The target was a HigB family toxin from a type II toxin-antitoxin system of Chamaesiphon. The site addressed by the binder, a nanobody, combined a partly hydrophobic helical surface with neighbouring loops that offered exposed backbone and charged side chains.

Target sequence: MHIISRKRLLEFAKIHADSETPLDTWYRIAKAAEWQNLVELREAYPSADLVGIYTIFNIKGNHYRLIGEINYRSGTIFVRDILTHAEYDKDEWK

Starting nanobody: QVQLQESGGGLVQAGGSLRLSCTTSGRTSSITAMSWFRQAPGEEREFVGAIVWSVDFTDYADSVKGRFTISRDNAKNTFYLQMNSLKTEDTAVYYCAAQRDAGYFDEEYVDYWGQGTQVTVSS

This is the structural model for those sequences.
Amino acid sequence: MHIISRKRLLEFAKIHADSETPLDTWYRIAKAAEWQNLVELREAYPSADLVGIYTIFNIKGNHYRLIGEINYRSGTIFVRDILTHAEYDKDEWK
Amino acid sequence: QVQLQESGGGLVQAGGSLRLSCTTSGRTSSITAMSWFRQAPGEEREFVGAIVWSVDFTDYADSVKGRFTISRDNAKNTFYLQMNSLKTEDTAVYYCAAQRDAGYFDEEYVDYWGQGTQVTVSS
Repeated sequence: MHIISRKRLLEFAKIHADSETPLDTWYRIAKAAEWQNLVELREAYPSADLVGIYTIFNIKGNHYRLIGEINYRSGTIFVRDILTHAEYDKDEWK
Repeated sequence: QVQLQESGGGLVQAGGSLRLSCTTSGRTSSITAMSWFRQAPGEEREFVGAIVWSVDFTDYADSVKGRFTISRDNAKNTFYLQMNSLKTEDTAVYYCAAQRDAGYFDEEYVDYWGQGTQVTVSS
């Protein structure tokens, strides 16, 4: 998949240092992937959740949530936000 | 449940090679990724490398990159670690590991462990 953007992952990791390796792992797997739909995506990330137009990934177990908007036709993932578990639970990101 | 059985450990001279095997059995369809970890005496268990089943993705610790290669044989339900150019620092118990989610290769997120196999590299 084409990921837009890695810069957002790096900026979050500057604030949350323990997310650096987990986010890099997610990025490298997603970049190598050729997912055509949520079924294929869930073969690697079975806990990924679809909420409206967003696909929610668990990062470092349940510590962080990566909010992605995926265009399967173009093979692109837009990183809309990265949240702590607490921030995600407030539902303000929708 | 998933069972993991390592084999192929032993004594080898520095500069030598070994191939470790991990045979998987049970409910293996729930596994998304496989990895190798190792633990030297008095040290914490450390990540060696991983493979994700559904994606063309492998990863390695910097200390083994270029020397170790992970592969699989789906026909035999077998996962391999080829270890080349072995160093005395590679002496450890090596563990096969499996996880249900590919997100992070840390022992905290491993769902199933093998029993371990000893690798000893002599100078």

All structures and outcomes were computed rather than measured, with each change in binding reflecting how a structure prediction model rated that variant's interface. Numbering ran sequentially along each chain, without an antibody scheme. Replacements were always made in the binder, starting from the best design so far, called the baseline.

The first design had valine in place of Thr32 in CDR1 and glycine in place of Asp56 in CDR2. The threonine had rested on target Ala44 and Pro46, while the aspartate had grazed target Ala32. Predicted affinity was higher, and this became the baseline. Val32 kept both contacts and added target Glu43, while Gly56 made no lasting contact. Exchanging a hydroxyl for a methyl may have improved packing, although either replacement could have been responsible.

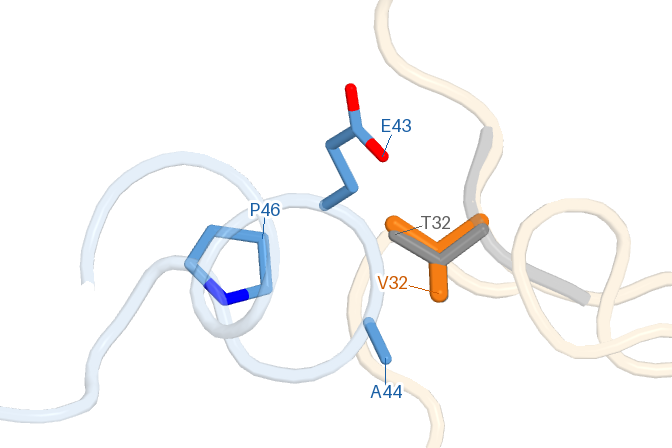
Valine in place of Thr32 beside target Glu43, Ala44 and Pro46, with the old side chain gray, the new one orange and target residues blue. Here and below, any dashes link polar atoms that lie close in one sampled model; the description keeps to bonds found in a majority of the models.

In CDR3, the next design put valine in place of Ala102 and phenylalanine in place of Tyr104. The alanine had touched target Ala44 and Tyr45, sharing a backbone hydrogen bond with Ala44; the tyrosine had met target Thr21 and Pro22. Predicted affinity was essentially unchanged, so the baseline stood. Val102 lost the hydrogen bond but reached target Ile29, and Phe104 lay against target Pro22, Thr25 and Lys60. New packing may have offset the lost bond.

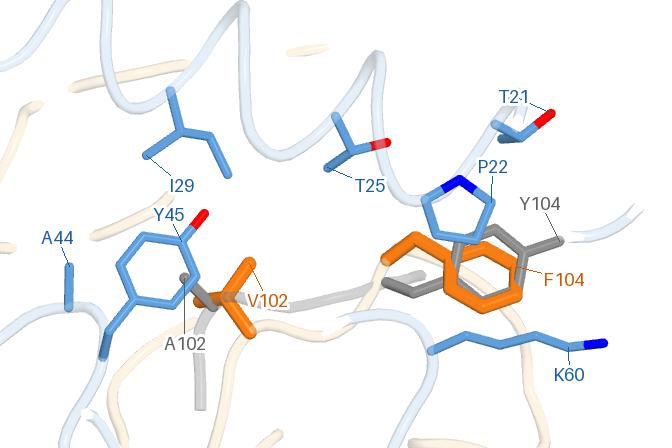
Valine in place of Ala102 and phenylalanine in place of Tyr104, near target Pro22, Ile29, Tyr45 and Lys60.

Arginine in place of Ser54, which had contacted target Glu43, came with serine in place of Tyr104, the ring on target Thr21 and Pro22. This design underperformed in silico and was dropped. Arg54 touched Glu43 without forming a salt bridge, and Ser104 retained only Pro22, suggesting that a small side chain covered this patch poorly.

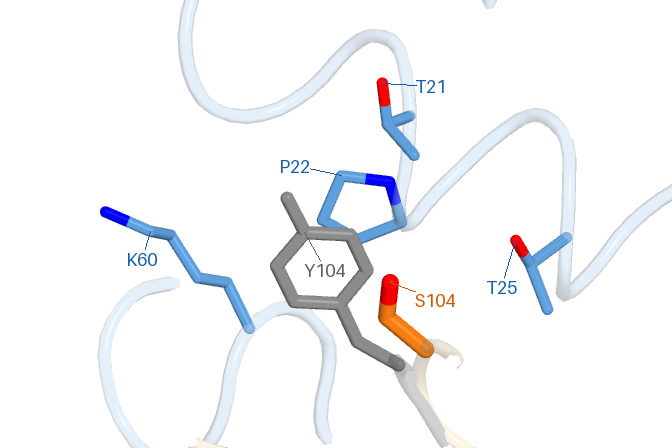
Serine in place of Tyr104, near target Thr21, Pro22, Thr25 and Lys60.

Another design combined methionine in place of Phe57, glycine in place of Asp59, glutamate in place of Asp101 and threonine in place of Tyr104. On the target, the old residues had respectively covered Arg28 and Ile29, formed a salt bridge with Arg28, touched Tyr45 and Pro46, and met Thr21 and Pro22. The set was predicted to weaken binding greatly and was discarded. Met57 and Thr104 kept those neighbours, but Gly59 and Glu101 had no steady partners. Losing the salt bridge and the Asp101 contacts plausibly contributed.

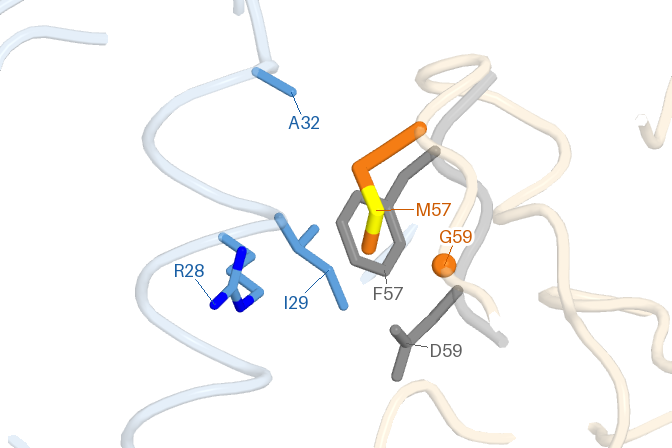
Methionine in place of Phe57 and glycine in place of Asp59, near target Arg28, Ile29 and Ala32.

Next came isoleucine in place of Met34, which had made no lasting target contact, and aspartate in place of Gly103, which had brushed target Thr25, Ile29 and Tyr45. The pair was predicted to stabilize the complex, and both entered the baseline. Asp103 hydrogen-bonded to the backbone of target Lys60 and Gly61. Elsewhere, binder Asp101 gained a hydrogen bond to target Ser47, and binder Val55 reached target Ile29 and Trp35. Carboxylates are good partners for exposed backbone amides, making Asp103 the likelier contributor, though Ile34 could have acted from outside the interface.

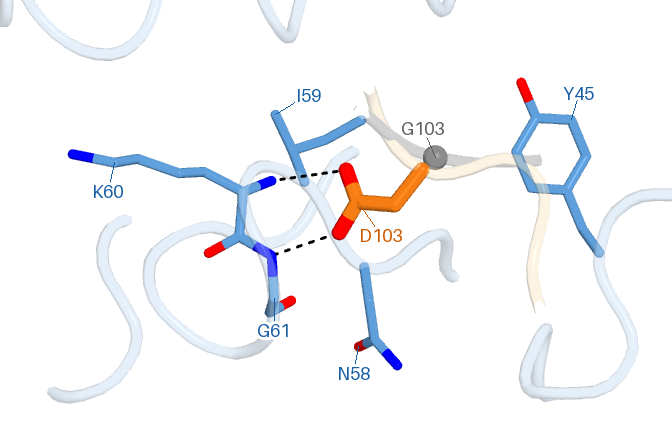
Aspartate in place of Gly103, near target Tyr45, Asn58, Ile59, Lys60 and Gly61.

Tryptophan in place of Val55 was paired with lysine in place of Phe57. The valine had nestled among target Ile29, Ala32, Ala33 and Trp35, and the phenylalanine against target Arg28 and Ile29. Predicted affinity was far lower, and neither was kept. No reliable binding arrangement emerged, so crowding by tryptophan and repulsion between lysine and Arg28 remained only possible explanations.

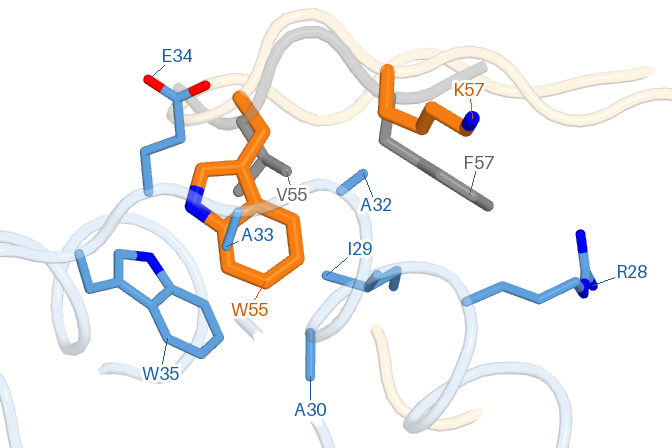
Tryptophan in place of Val55 and lysine in place of Phe57, laid onto the baseline pose near target Arg28, Ile29, Ala33 and Trp35.

The following design had leucine in place of Val32, which had touched target Glu43, Ala44 and Pro46, and isoleucine in place of Val55, on the hydrophobic patch around target Ala33. It underperformed by a wide margin in silico, leaving the baseline intact. Leu32 kept only Ala44 and Ile55 only Ala33, while binder Asp101 lost its hydrogen bond to target Ser47. Even one extra carbon at each position may have disturbed a close fit.

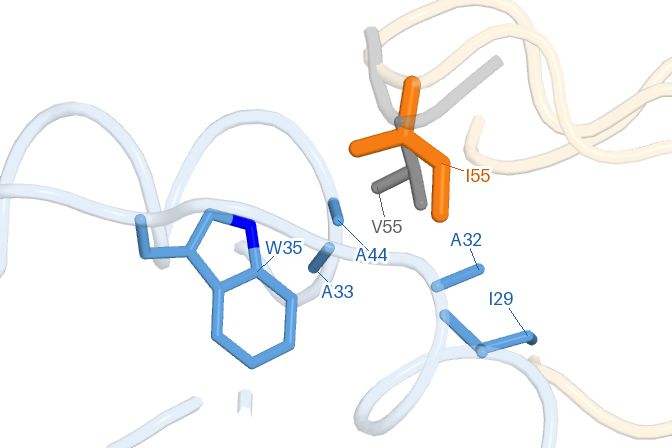
Isoleucine in place of Val55, near target Ile29, Ala32, Ala33 and Trp35.

Threonine in place of Val32 and aspartate in place of Gly56, both reversions, accompanied lysine in place of Arg100 and isoleucine in place of Tyr109. The valine had touched target Glu43, Ala44 and Pro46, the glycine nothing steadily, and the arginine Pro46 only lightly. The tyrosine had lain against target Lys60 and Gly61, hydrogen-bonding to the Lys60 backbone. Together they were predicted to strengthen binding, and all four were carried forward. Thr32 gave up Glu43 and Ile109 kept only its packing against Lys60, while Asp56 and Lys100 stayed peripheral. However, binder Glu108 gained a salt bridge with target Lys60, so a subtle resettling of CDR3 may have outweighed those losses.

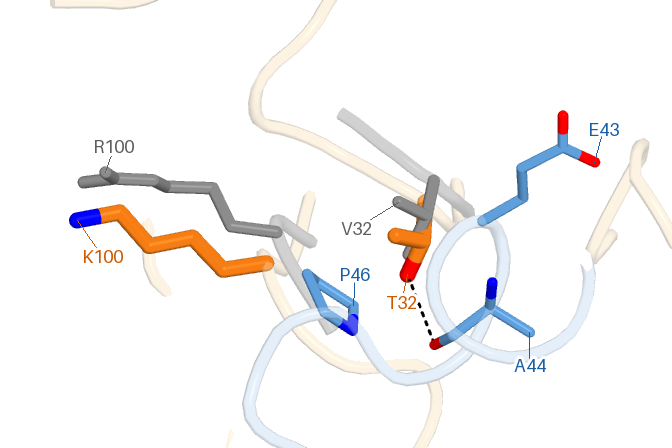
Threonine in place of Val32 and lysine in place of Arg100, near target Glu43, Ala44 and Pro46.

The next design carried valine in place of Thr32, alanine in place of Ser54, glycine in place of Lys100 and isoleucine in place of Ala102. Their respective target contacts had been Ala44 and Pro46; Glu43; Pro46, faintly; and Ala44 and Tyr45. Predicted affinity fell sharply, and the design was set aside. Ile102 reached target Ile29 but lacked the backbone bond to Ala44, and binder Asp101 lost its bond to the target's Ser47 backbone. Bulk at position 102 or flexibility at 100 may have displaced the loop.

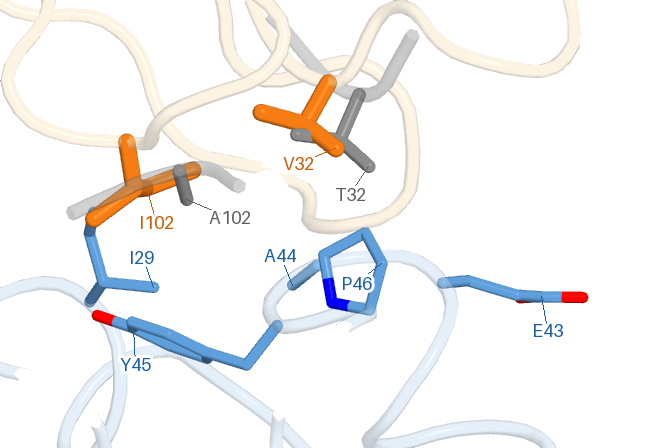
Isoleucine in place of Ala102 and valine in place of Thr32, near target Ile29, Ala44, Tyr45 and Pro46.

Tryptophan in place of Asp59, the salt-bridge partner of target Arg28, was tried with valine in place of Lys100, which had skimmed target Pro46. The pair was predicted to destabilize the complex severely and was not retained. The binder could not be placed with confidence. Tryptophan could not have supplied the missing negative charge, but its effect was inseparable from the valine's.

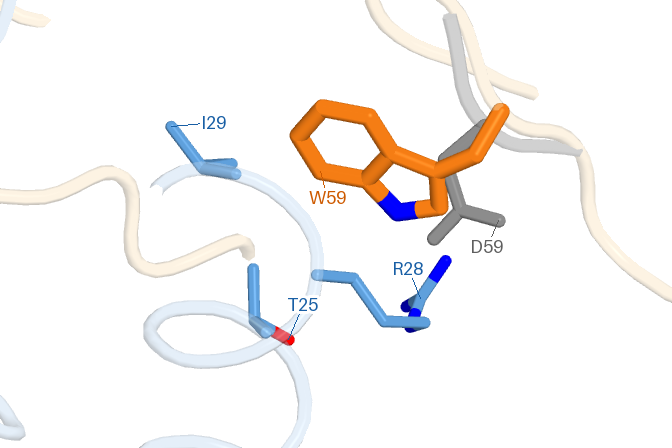
Tryptophan in place of Asp59, laid onto the baseline pose near target Thr25, Arg28 and Ile29.

Another design put glycine in place of Lys100, at the edge of target Pro46, and tyrosine in place of Ile109, which had leaned on target Lys60. It greatly underperformed in silico and was dropped. Tyr109 recovered its earlier backbone hydrogen bond, yet binder Asp103 and Tyr104 stopped packing against Lys60. Since earlier baselines had accommodated this tyrosine, loosening of CDR3 by glycine was a reasonable suspicion.

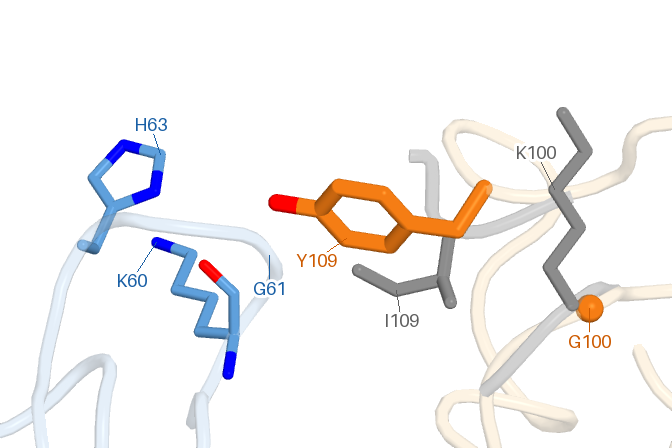
Tyrosine in place of Ile109 and glycine in place of Lys100, with target Lys60, Gly61 and His63.

Those two replacements recurred alongside valine in place of Ile34, which had no steady target partner, and glutamate in place of Asp101, which had touched target Pro46 and hydrogen-bonded to target Ser47. Predicted affinity was far below that of the baseline, which stayed. Glu101 preserved the Ser47 bonds but lost the packing, and binder Asp103 let go of target Lys60. The longer acid may have shifted the loop, though the recurring pair had fared poorly without it.

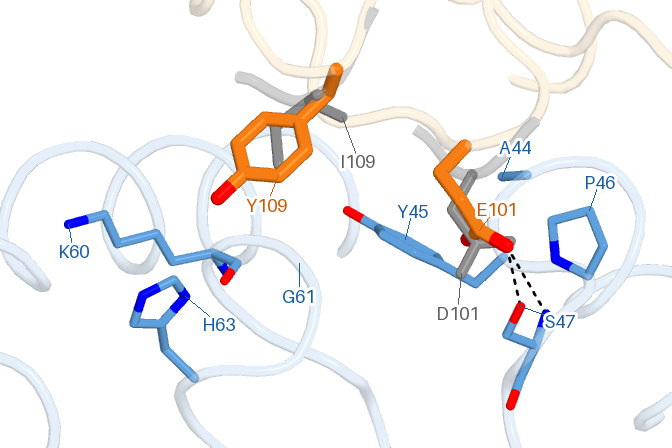
Glutamate in place of Asp101 and tyrosine in place of Ile109, near target Pro46, Ser47, Lys60 and Gly61.

Tyrosine in place of Val52 came with aspartate in place of Tyr104. The valine had only grazed target Ile29 and Ala44, whereas Tyr104 had covered target Pro22, Thr25 and Lys60. This design was predicted to weaken binding drastically and was discarded. Its placement was too uncertain to interpret, although it both added bulk beside the interface and exchanged a packing ring for a charge.

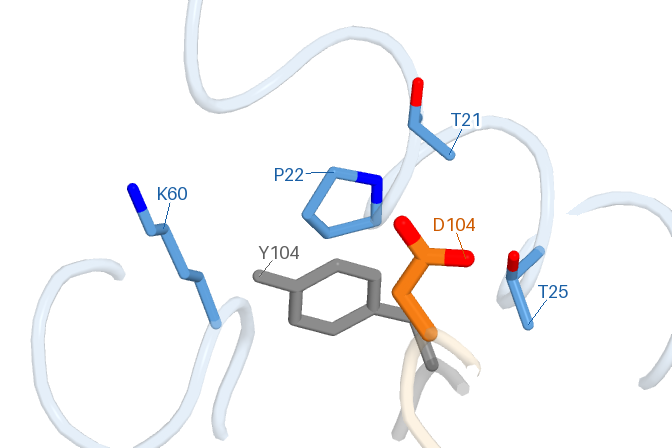
Aspartate in place of Tyr104, near target Thr21, Pro22, Thr25 and Lys60.

A further design had alanine in place of Val52, isoleucine in place of both Lys100 and Ala102, and threonine in place of Glu108. The first two had made only glancing contacts, while Ala102 had bonded to target Ala44 and Glu108 had paired with target Lys60. Predicted affinity was much lower, and none was kept. With no dependable pose, the contacts offered no explanation; crowding at 102 and the missing charge at 108 were both candidates.

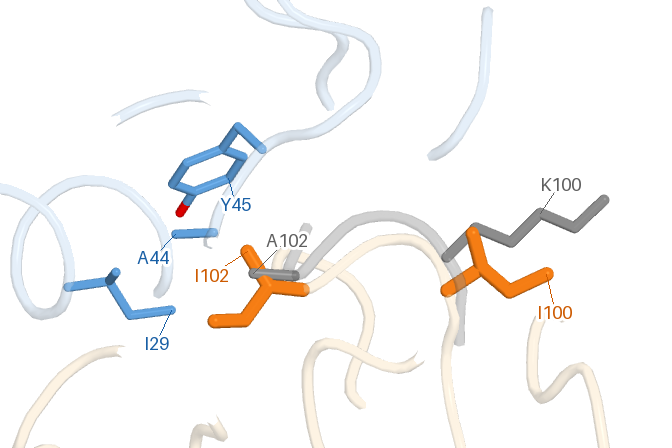
Isoleucine in place of both Ala102 and Lys100, with target Ile29, Ala44 and Tyr45.

Leucine in place of Ile31, which had no regular target contact, accompanied aspartate in place of Phe105, which had rested on target Thr25. The pair was predicted to destabilize the complex greatly, so the baseline held. Asp105 hydrogen-bonded to Thr25 and binder Asp106 formed a salt bridge with target Lys60, but binder Asp103 lost its hold on that lysine. The new polar contacts apparently did not repay the loss of the ring and of that hold.

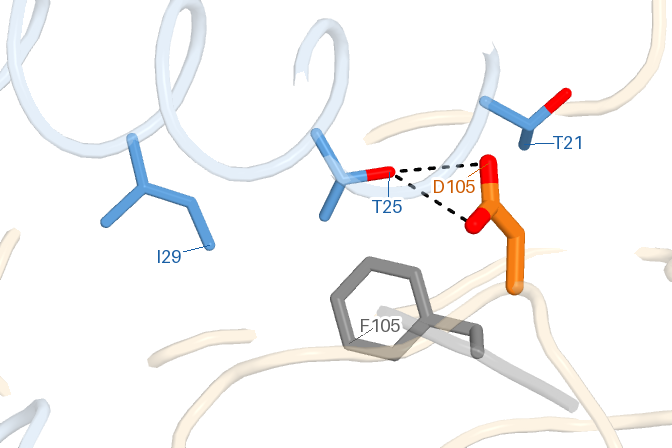
Aspartate in place of Phe105, near target Thr21, Thr25 and Ile29.

Leucine in place of both Val55 and Asp101 was combined with tryptophan in place of Ala102 and aspartate in place of Glu108. The old residues had engaged the target at the Ala33 patch, Ser47, Ala44 and Lys60, respectively. The design underperformed heavily in silico and was not adopted. No trustworthy pose resulted, but Leu101 had no side-chain hydrogen-bond acceptor, and Trp102 was probably too large.

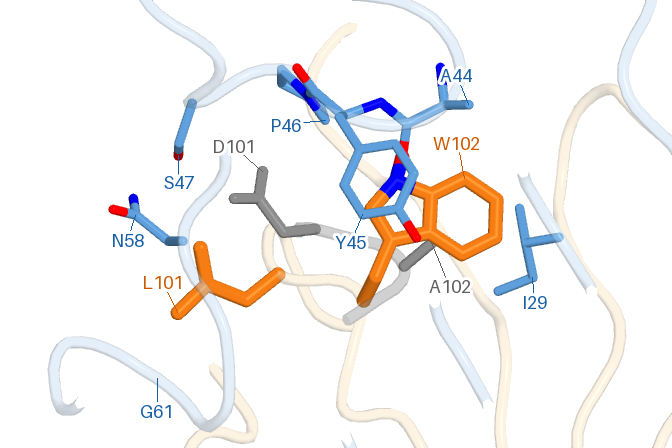
Leucine in place of Asp101 and tryptophan in place of Ala102, near target Ala44, Tyr45, Pro46 and Ser47.

Glutamine in place of Tyr104, which had covered target Pro22, Thr25 and Lys60, was paired with aspartate in place of Ile109, another neighbour of Lys60. They were predicted to weaken binding substantially and were dropped. Gln104 kept only Pro22, and Asp109 found no steady partner. Placing an acid near a lysine seemingly could not substitute for nonpolar packing.

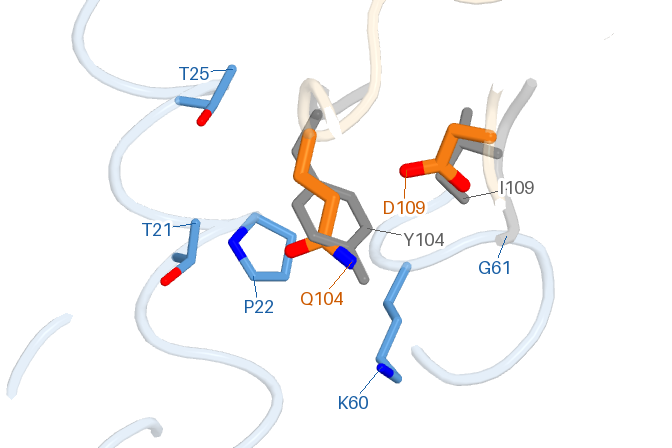
Glutamine in place of Tyr104 and aspartate in place of Ile109, near target Pro22, Thr25, Lys60 and Gly61.

The best design overall was the eighth, with a confidently modelled interface and far higher predicted affinity than the start. It carried isoleucine in place of Met34, lysine in place of Arg100, aspartate in place of Gly103 and isoleucine in place of Tyr109.

Final nanobody: QVQLQESGGGLVQAGGSLRLSCTTSGRTSSITAISWFRQAPGEEREFVGAIVWSVDFTDYADSVKGRFTISRDNAKNTFYLQMNSLKTEDTAVYYCAAQKDADYFDEEIVDYWGQGTQVTVSS

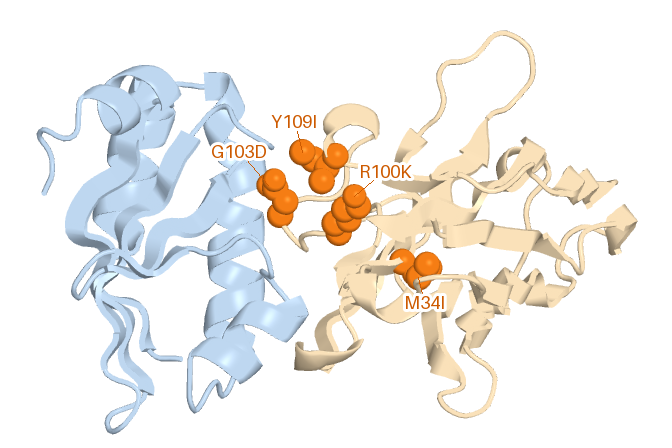
The whole final complex, with the target pale blue, the binder pale orange and side chains differing from the start as orange spheres.

The predictions favored a binder with well-placed acids: Asp59 against target Arg28, Asp101 at target Ser47, Asp103 on the backbone of target Lys60 and Gly61, and Glu108 opposite that lysine's charge. They favored compact side chains where the fit looked close, with Val55 on the target's hydrophobic helical patch and Ala102 bonded to the backbone of target Ala44, although valine at 102 was tolerated alongside Phe104. Aromatic rings at binder positions 104 and 105 suited the surface around target Pro22 and Thr25, and Phe57, Lys100 and Ile109 were worth retaining. Because replacements always came in groups, the warnings applied to combinations: the predictions disfavored designs that enlarged Val55, put bulky residues at 102, exchanged the interface rings for polar side chains, replaced the acids, or gave up the long, basic side chain at 100.